Student: What is the target, and where does the binder sit?

Tutor: It is gammaproteobacterial elongation factor Tu, possibly just one domain. The minibinder's third and fourth helices lie across a site made of loops, strands and a little helix. The structures and binding effects here are model predictions, and experiments might show otherwise.

Student: Here is the target: MSFTILAEVEVIKVEHKDCLARFASGARPTISYKGLEVSGSSFASCAINLGDVEEAFPGDKLEIEIGFLNPELHESLMYVGLEFGLYAGPWMIAKGTVSLLSNSI

And the starting binder, our first parent: GDEGTFSAIKSYIDIIKKEKNSKIIKKLLKLVDSLIKLLVEADNQELVDKSLEALEKASVTAKEELKPDFFDVMSNANLAMQQKEAQNQ

Backbone model:
């Protein structure tokens, strides 16, 4: 994955017994720019990296790096200030806003 | 094995890209969902990622009415991975 973004996210408490999502580096949430009413290329599988933070919990606000499995499909859609949700199944486990666009080595 | 599962996933995705009947596509997406979960249970992250990569590419040209079905398969795979990680803790 060569294209990444930095985003400010807030981890969301999901009050559902089947939501076991852990918010930690290496997770593979599905990002969506249009909630569950997805269209076009408005969603993707992604990977998150919390840097030095081992795990984040509901209510936490932090900056994370997000990578994409198909970076070429998303690079032109991204801009600073773009709002999005991160999903596990039907549940939004975090919400965020893009703060920086970058290419990684 | 995992390679056979992945080969089946690729074959179904190829059919999905060519099929015009949305009901048939939805059934094929449910089969892909089940097959990806087998790769998750096998801890084969490489083949899970390749399957999701291919599925996402196929979603780009899919009918708009089917985009939620693609989202569901992709996001269900993430949920399955999260659930498997949780049982390992």
């Amino acid at each position: 994955m060569s294209f990444t973004i930095l985003a400010e996210v807030e981890v969301i408490k999901v009050e559902h017994k089947d939501c076991l999502a852990r918010f930690a580096s290496g997770a593979r949430p599905t990002i969506s720019y249009k909630g569950l009413e997805v269209s076009g290329s408005s969603f993707a599988s992604c990977a998150i990296n919390l840097g030095d933070v081992e795990e984040a919990f509901p209510g936490d606000k932090l900056e994370i790096e997000i990578g994409f499995l198909n970076p070429e499909l998303h690079e032109s859609l991204m801009y600073v200030g773009l709002e999005f949700g991160l999903y596990a199944g039907p549940w939004m486990i975090a919400k965020g806003t893009v703060s920086l666009l970058s290419n990684s080595i | 094995g995992d390679e056979g599962t992945f080969s089946a996933i690729k074959s179904y995705i190829d059919i999905i890209k060519k099929e015009k009947n949305s009901k048939i596509i939805k059934k094929l997406l449910k089969l892909v969902d089940s097959l990806i979960k087998l790769l998750v249970e096998a801890d084969n992250q490489e083949l899970v990622d390749k399957s999701l990569e291919a599925l996402e590419k196929a979603s780009v040209t899919a009918k708009e009415e089917l985009k939620p079905d693609f989202f569901d398969v992709m996001s269900n795979a993430n949920l399955a991975m999260q659930q498997k990680e949780a049982q390992n803790q």

Indicate whether changing the binder with E56→L and S75→I raises, lowers or preserves binding.

Tutor: It lowers predicted binding sharply. In the parent, E56 on helix 3 hydrogen-bonds to the target's H74 and S45 backbone, while S75 on helix 4 bonds to the target's G89 backbone. Both new side chains are nonpolar, and the variant finds no reliable placement. Either change could be responsible.

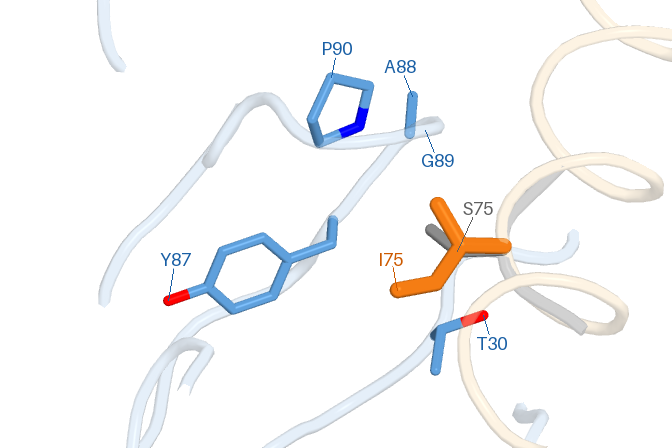
S75→I overlaid on the parent's pose near target T30 and G89, with the old side chain gray, the new orange and the target blue. Only one of the repeated predictions is pictured each time, with dashes for its possible hydrogen bonds; a bond that most other predictions lack is treated as absent in the text.

Student: If we make L52→F and E56→M, do we lose affinity?

Tutor: Yes, predicted affinity falls steeply. L52 on helix 3 only grazes the target's S45 and L69, and methionine cannot reproduce E56's hydrogen bonding. No convincing complex emerges, but the changes are again confounded.

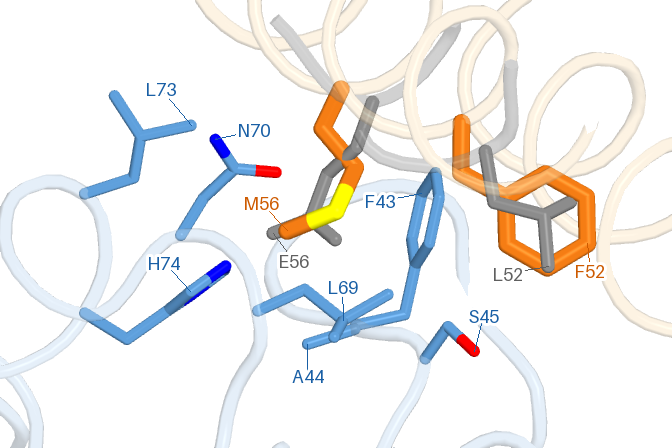
L52→F and E56→M near target S45, L69 and H74.

Student: Does the E56→Q variant bind less well than the parent?

Tutor: Yes, far less well in the model. Glutamine has nearly glutamate's shape, yet the docking becomes uncertain. This isolates position 56 and suggests that the target's H74 and S45 backbone need the charged carboxylate, a strong hydrogen-bond acceptor.

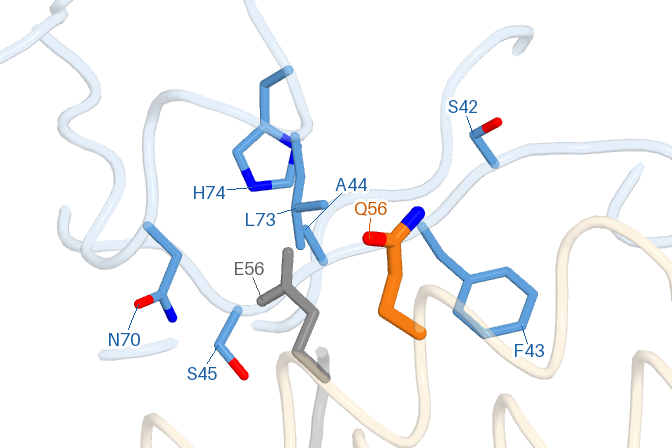
E56→Q near target A44, S45 and H74.

Student: What does S75→N do to binding?

Tutor: It is predicted to lower it. Asparagine bonds to the target's T30 but gives up serine's hold on G89, and neighboring packing loosens. A small residue probably lets the two backbones approach closely.

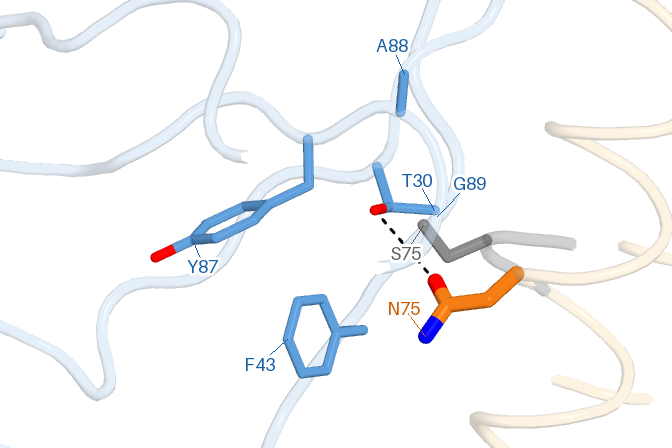
S75→N near target T30 and G89.

Student: If we make E64→K and L79→W, do we lose affinity?

Tutor: Yes, the computed loss is large. On helix 4, tryptophan keeps leucine's contacts with the target's A88, G89 and W91 and adds D18 and C19. But lysine loses E64's bond to the target's G40 backbone, and the binder's K67 stops packing on that loop. The charge reversal is a plausible cause, though it isn't tested alone.

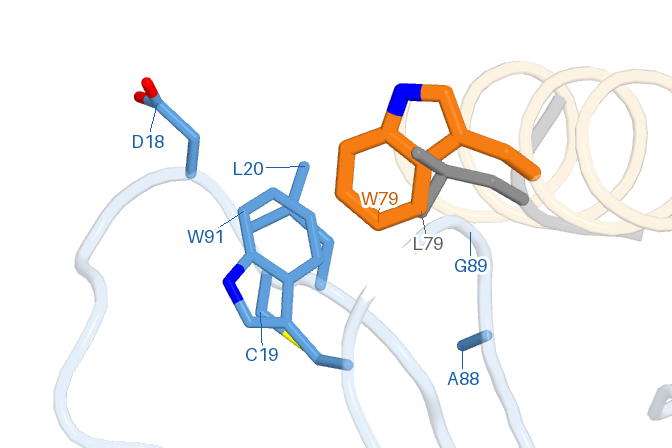
L79→W near target D18, C19 and W91.

Student: Does the M74→A variant bind less well?

Tutor: Yes, it is predicted to be weaker. The binder's M74, on helix 4, lies across the target's F43, A44 and S45. Alanine reaches only F43, probably leaving a gap, and the binder's E64 loses its hold on the target's S39 and G40.

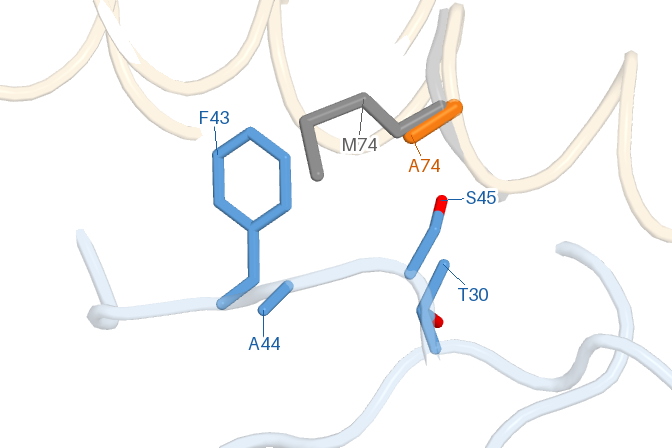
M74→A near target F43, A44 and S45.

Student: Indicate whether E53→H raises, lowers or preserves binding.

Tutor: It roughly preserves predicted binding. E53, on helix 3, bonds to the target's N70 only through its backbone. Histidine adds a side-chain bond to N70 and packs against L69 and N70, yet these bring no clear benefit. The parent stays.

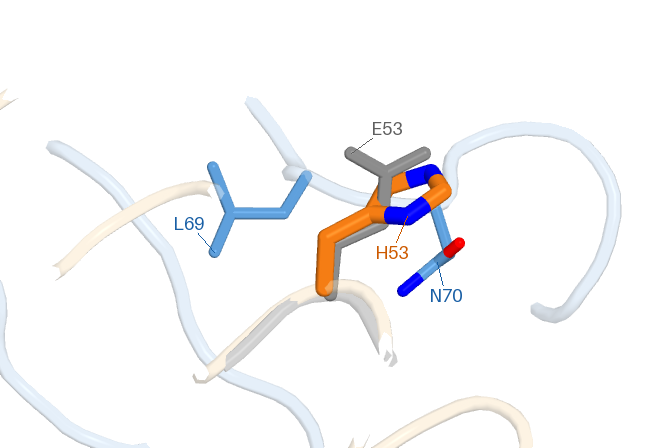
E53→H beside target L69 and N70.

Student: If we make E53→Q, do we lose affinity?

Tutor: No, we gain it in the prediction. Glutamine also bonds to the target's N70 and rests on L69, and it adds a bond to the L69 backbone that histidine lacks. Its amide can donate to a backbone carbonyl, as glutamate's carboxylate cannot, which may explain the gain. This variant becomes the parent.

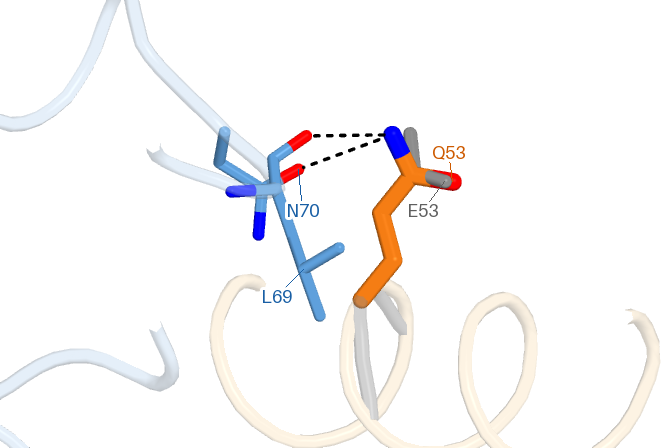
E53→Q beside target L69 and N70.

Student: Does the M74→F variant bind less well than this parent?

Tutor: Yes, modelled binding is weaker. The ring keeps the target's F43 and S45 but misses A44, and the binder's E56 loses its bond to the S45 backbone. With alanine also worse, this spot seems to suit methionine's length and flexibility.

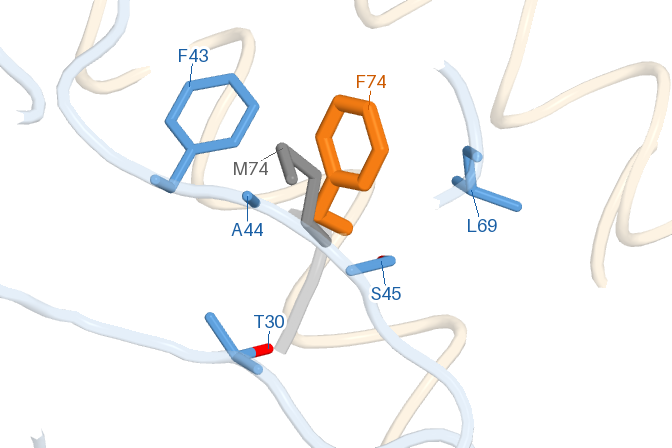
M74→F near target F43, A44 and S45.

Student: How do N78→S and Q82→F together affect binding?

Tutor: They raise predicted binding greatly. Both sit on helix 4. Serine keeps asparagine's bond to the target's R28 backbone and adds bonds to T30. Q82 touched the target's A21 and R22 backbone, whereas phenylalanine settles among A21, A27, P29, A88 and I93, a nonpolar patch suited to a ring. The credit belongs to the pair, and both carry forward.

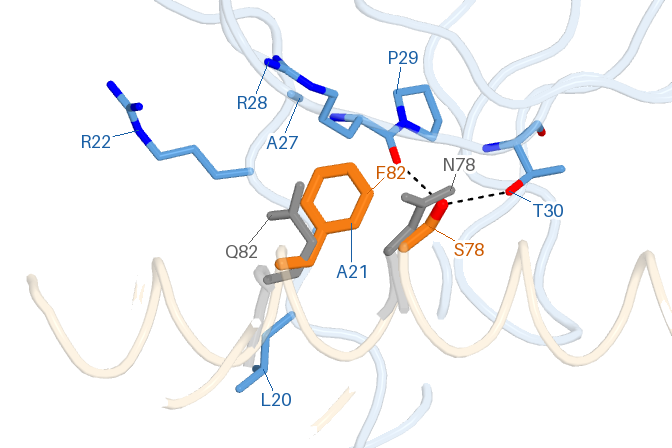
N78→S and Q82→F near target A21, A27, P29 and T30.

Student: If we make E56→T and P68→L, do we lose affinity?

Tutor: Yes, a large drop is expected, with no dependable docking. Threonine is uncharged and probably too short for E56's bonds. P68 on helix 4 rested against the target's V38, and the effect of replacing it can't be separated.

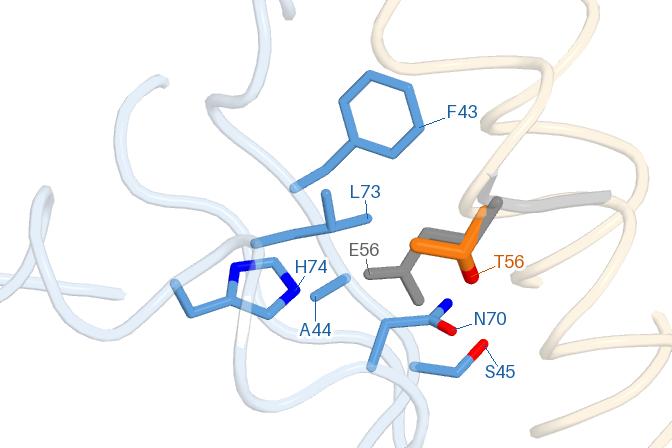
E56→T overlaid on the parent's pose near target S45 and H74.

Student: Does the variant with E56→M and E64→P bind less well?

Tutor: Yes, far less well by prediction, and its placement is uncertain. Both carboxylates go, one serving the target's S45 and H74, the other its G40 backbone. Proline may also disturb helix 4.

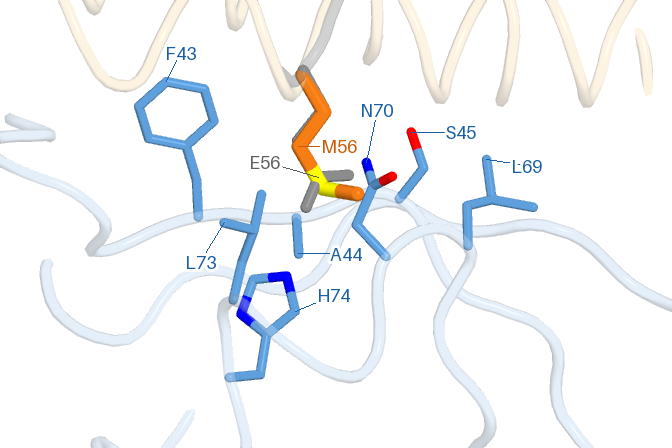
E56→M overlaid on the parent's pose near target S45 and H74.

Student: Indicate whether Q53→K with F82→Q raises, lowers or preserves binding.

Tutor: Predicted binding is about preserved. Lysine, also a donor, keeps glutamine's bonds to the target's L69 and N70. Q82 trades the ring's packing for bonds to the target's L20 and R22 backbones. So the ring is dispensable in this combination, although the changes might offset each other. The parent stays.

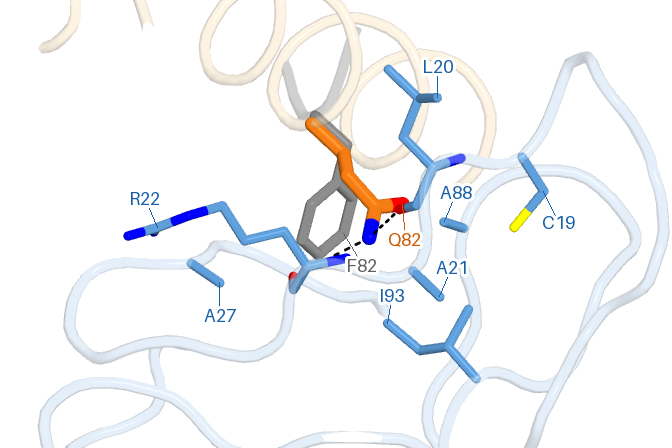
F82→Q near target L20, A21 and R22.

Student: If we make L52→K, do we lose affinity?

Tutor: Yes, predicted affinity falls sharply, and no credible pose remains. Leucine's faint contact with the target's S45 and L69 doesn't explain that. Perhaps it supports the binder's fold, or a positive charge is unwelcome near the target's R28.

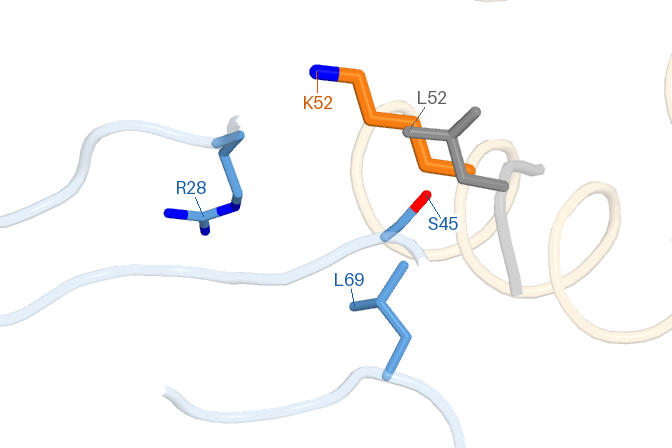
L52→K overlaid on the parent's pose near target R28, S45 and L69.

Student: Does the F71→R variant bind less well?

Tutor: No, about as well in the model. F71 on helix 4 packs against the target's T30, L36, V38, F43 and Y87, while arginine keeps only F43. The contacts don't explain why this costs so little. The parent keeps F71.

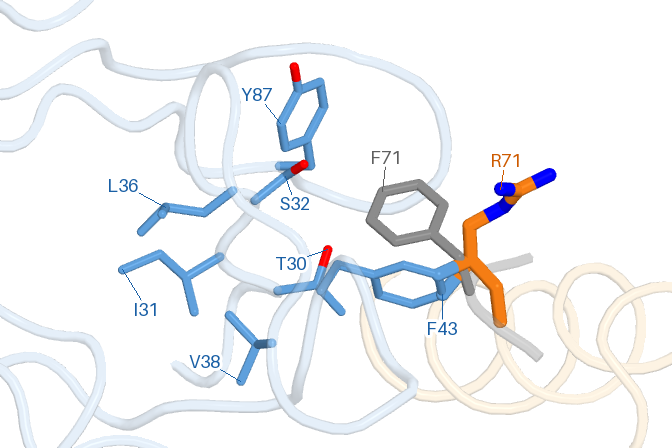
F71→R near target L36, V38, F43 and Y87.

Student: What does S78→Y do to binding?

Tutor: It lowers predicted binding. Tyrosine loses serine's bonds to the target's R28 and T30 and spreads over A27, P29, A88 and I93. The binder's F82 loses its contact with A27 and P29, so the rings seem to compete for one patch.

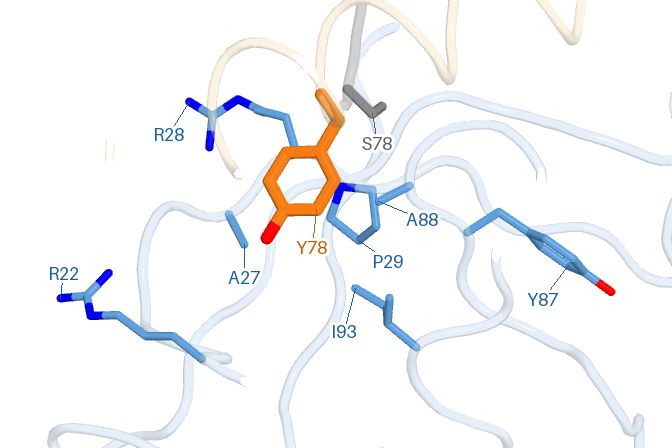
S78→Y near target A27, P29, A88 and I93.

Student: If we make E56→L and F71→W, do we lose affinity?

Tutor: Yes, the computed fall is large, and the binder shifts. Leucine sits on the target's S41 and S42, without E56's bonds to S45 and H74. Tryptophan keeps the target's F43 and Y87 and adds P90, while the binder's D49 loses its salt bridge to the target's R28. Losing E56 may suffice, but tryptophan could contribute.

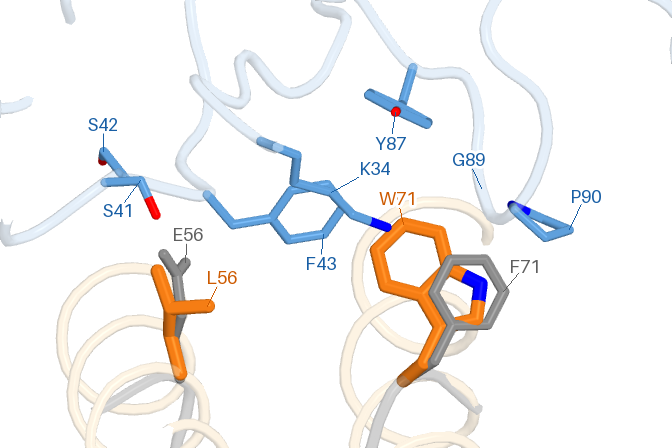
E56→L and F71→W near target S41, S42, F43 and Y87, with the parent overlaid on the variant's pose.

Student: Does the variant with E56→F and F71→R bind less well?

Tutor: Yes, it is predicted to be far weaker, with no trustworthy docking. Since F71→R alone is tolerated, the likely cause is putting a nonpolar ring where E56 bonds to the target's S45 and H74.

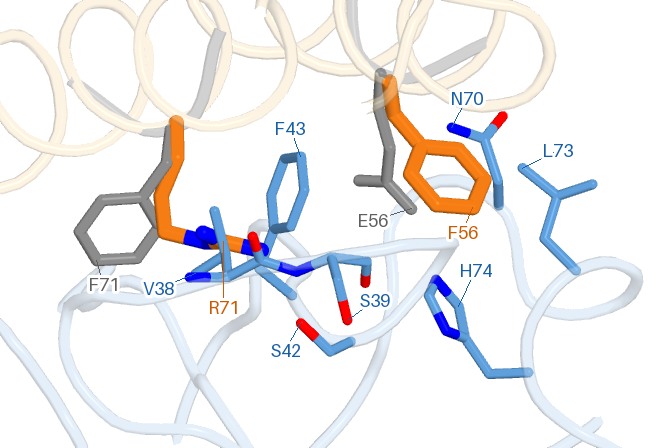
E56→F and F71→R overlaid on the parent's pose near target V38, F43 and H74.

Student: Which design comes out best overall?

Tutor: The one carrying E53→Q, N78→S and Q82→F. It is predicted to bind far better than the start, with a confidently modelled interface.

Its sequence is: GDEGTFSAIKSYIDIIKKEKNSKIIKKLLKLVDSLIKLLVEADNQELVDKSLQALEKASVTAKEELKPDFFDVMSNASLAMFQKEAQNQ

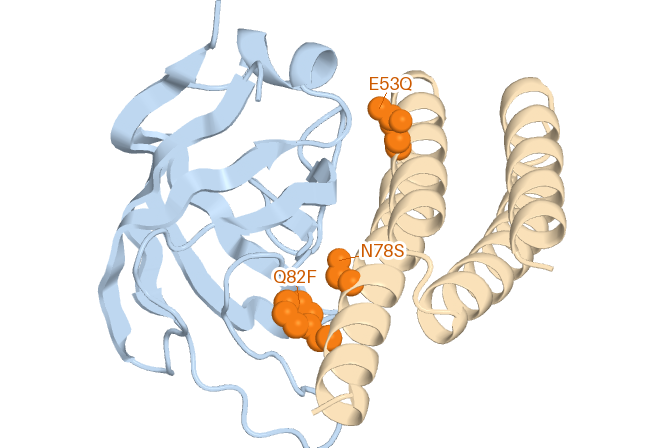
The final complex, with the target pale blue, the binder pale orange and the changed side chains as orange spheres.

Student: So what does this target want from a binder?

Tutor: On helix 3, the predictions favor glutamate at 56 above all, facing the target's H74 and S45 backbone. Every variant lacking it fares far worse. They also favor leucine at 52 and a flexible hydrogen-bond donor at 53 that reaches the target's L69 backbone.

On helix 4, they favor methionine at 74 over the target's F43 to S45, and small polar side chains at 75 and 78, against the target's G89 and T30. Phenylalanine at 82 works well alongside S78, though glutamine serves when paired with K53. Position 71 tolerates arginine despite its ring's broad packing, and E64 is worth keeping on weaker evidence.

They disfavor removing the carboxylate at 56, putting lysine at 52, swapping M74 for alanine or phenylalanine, and placing asparagine at 75 or tyrosine at 78.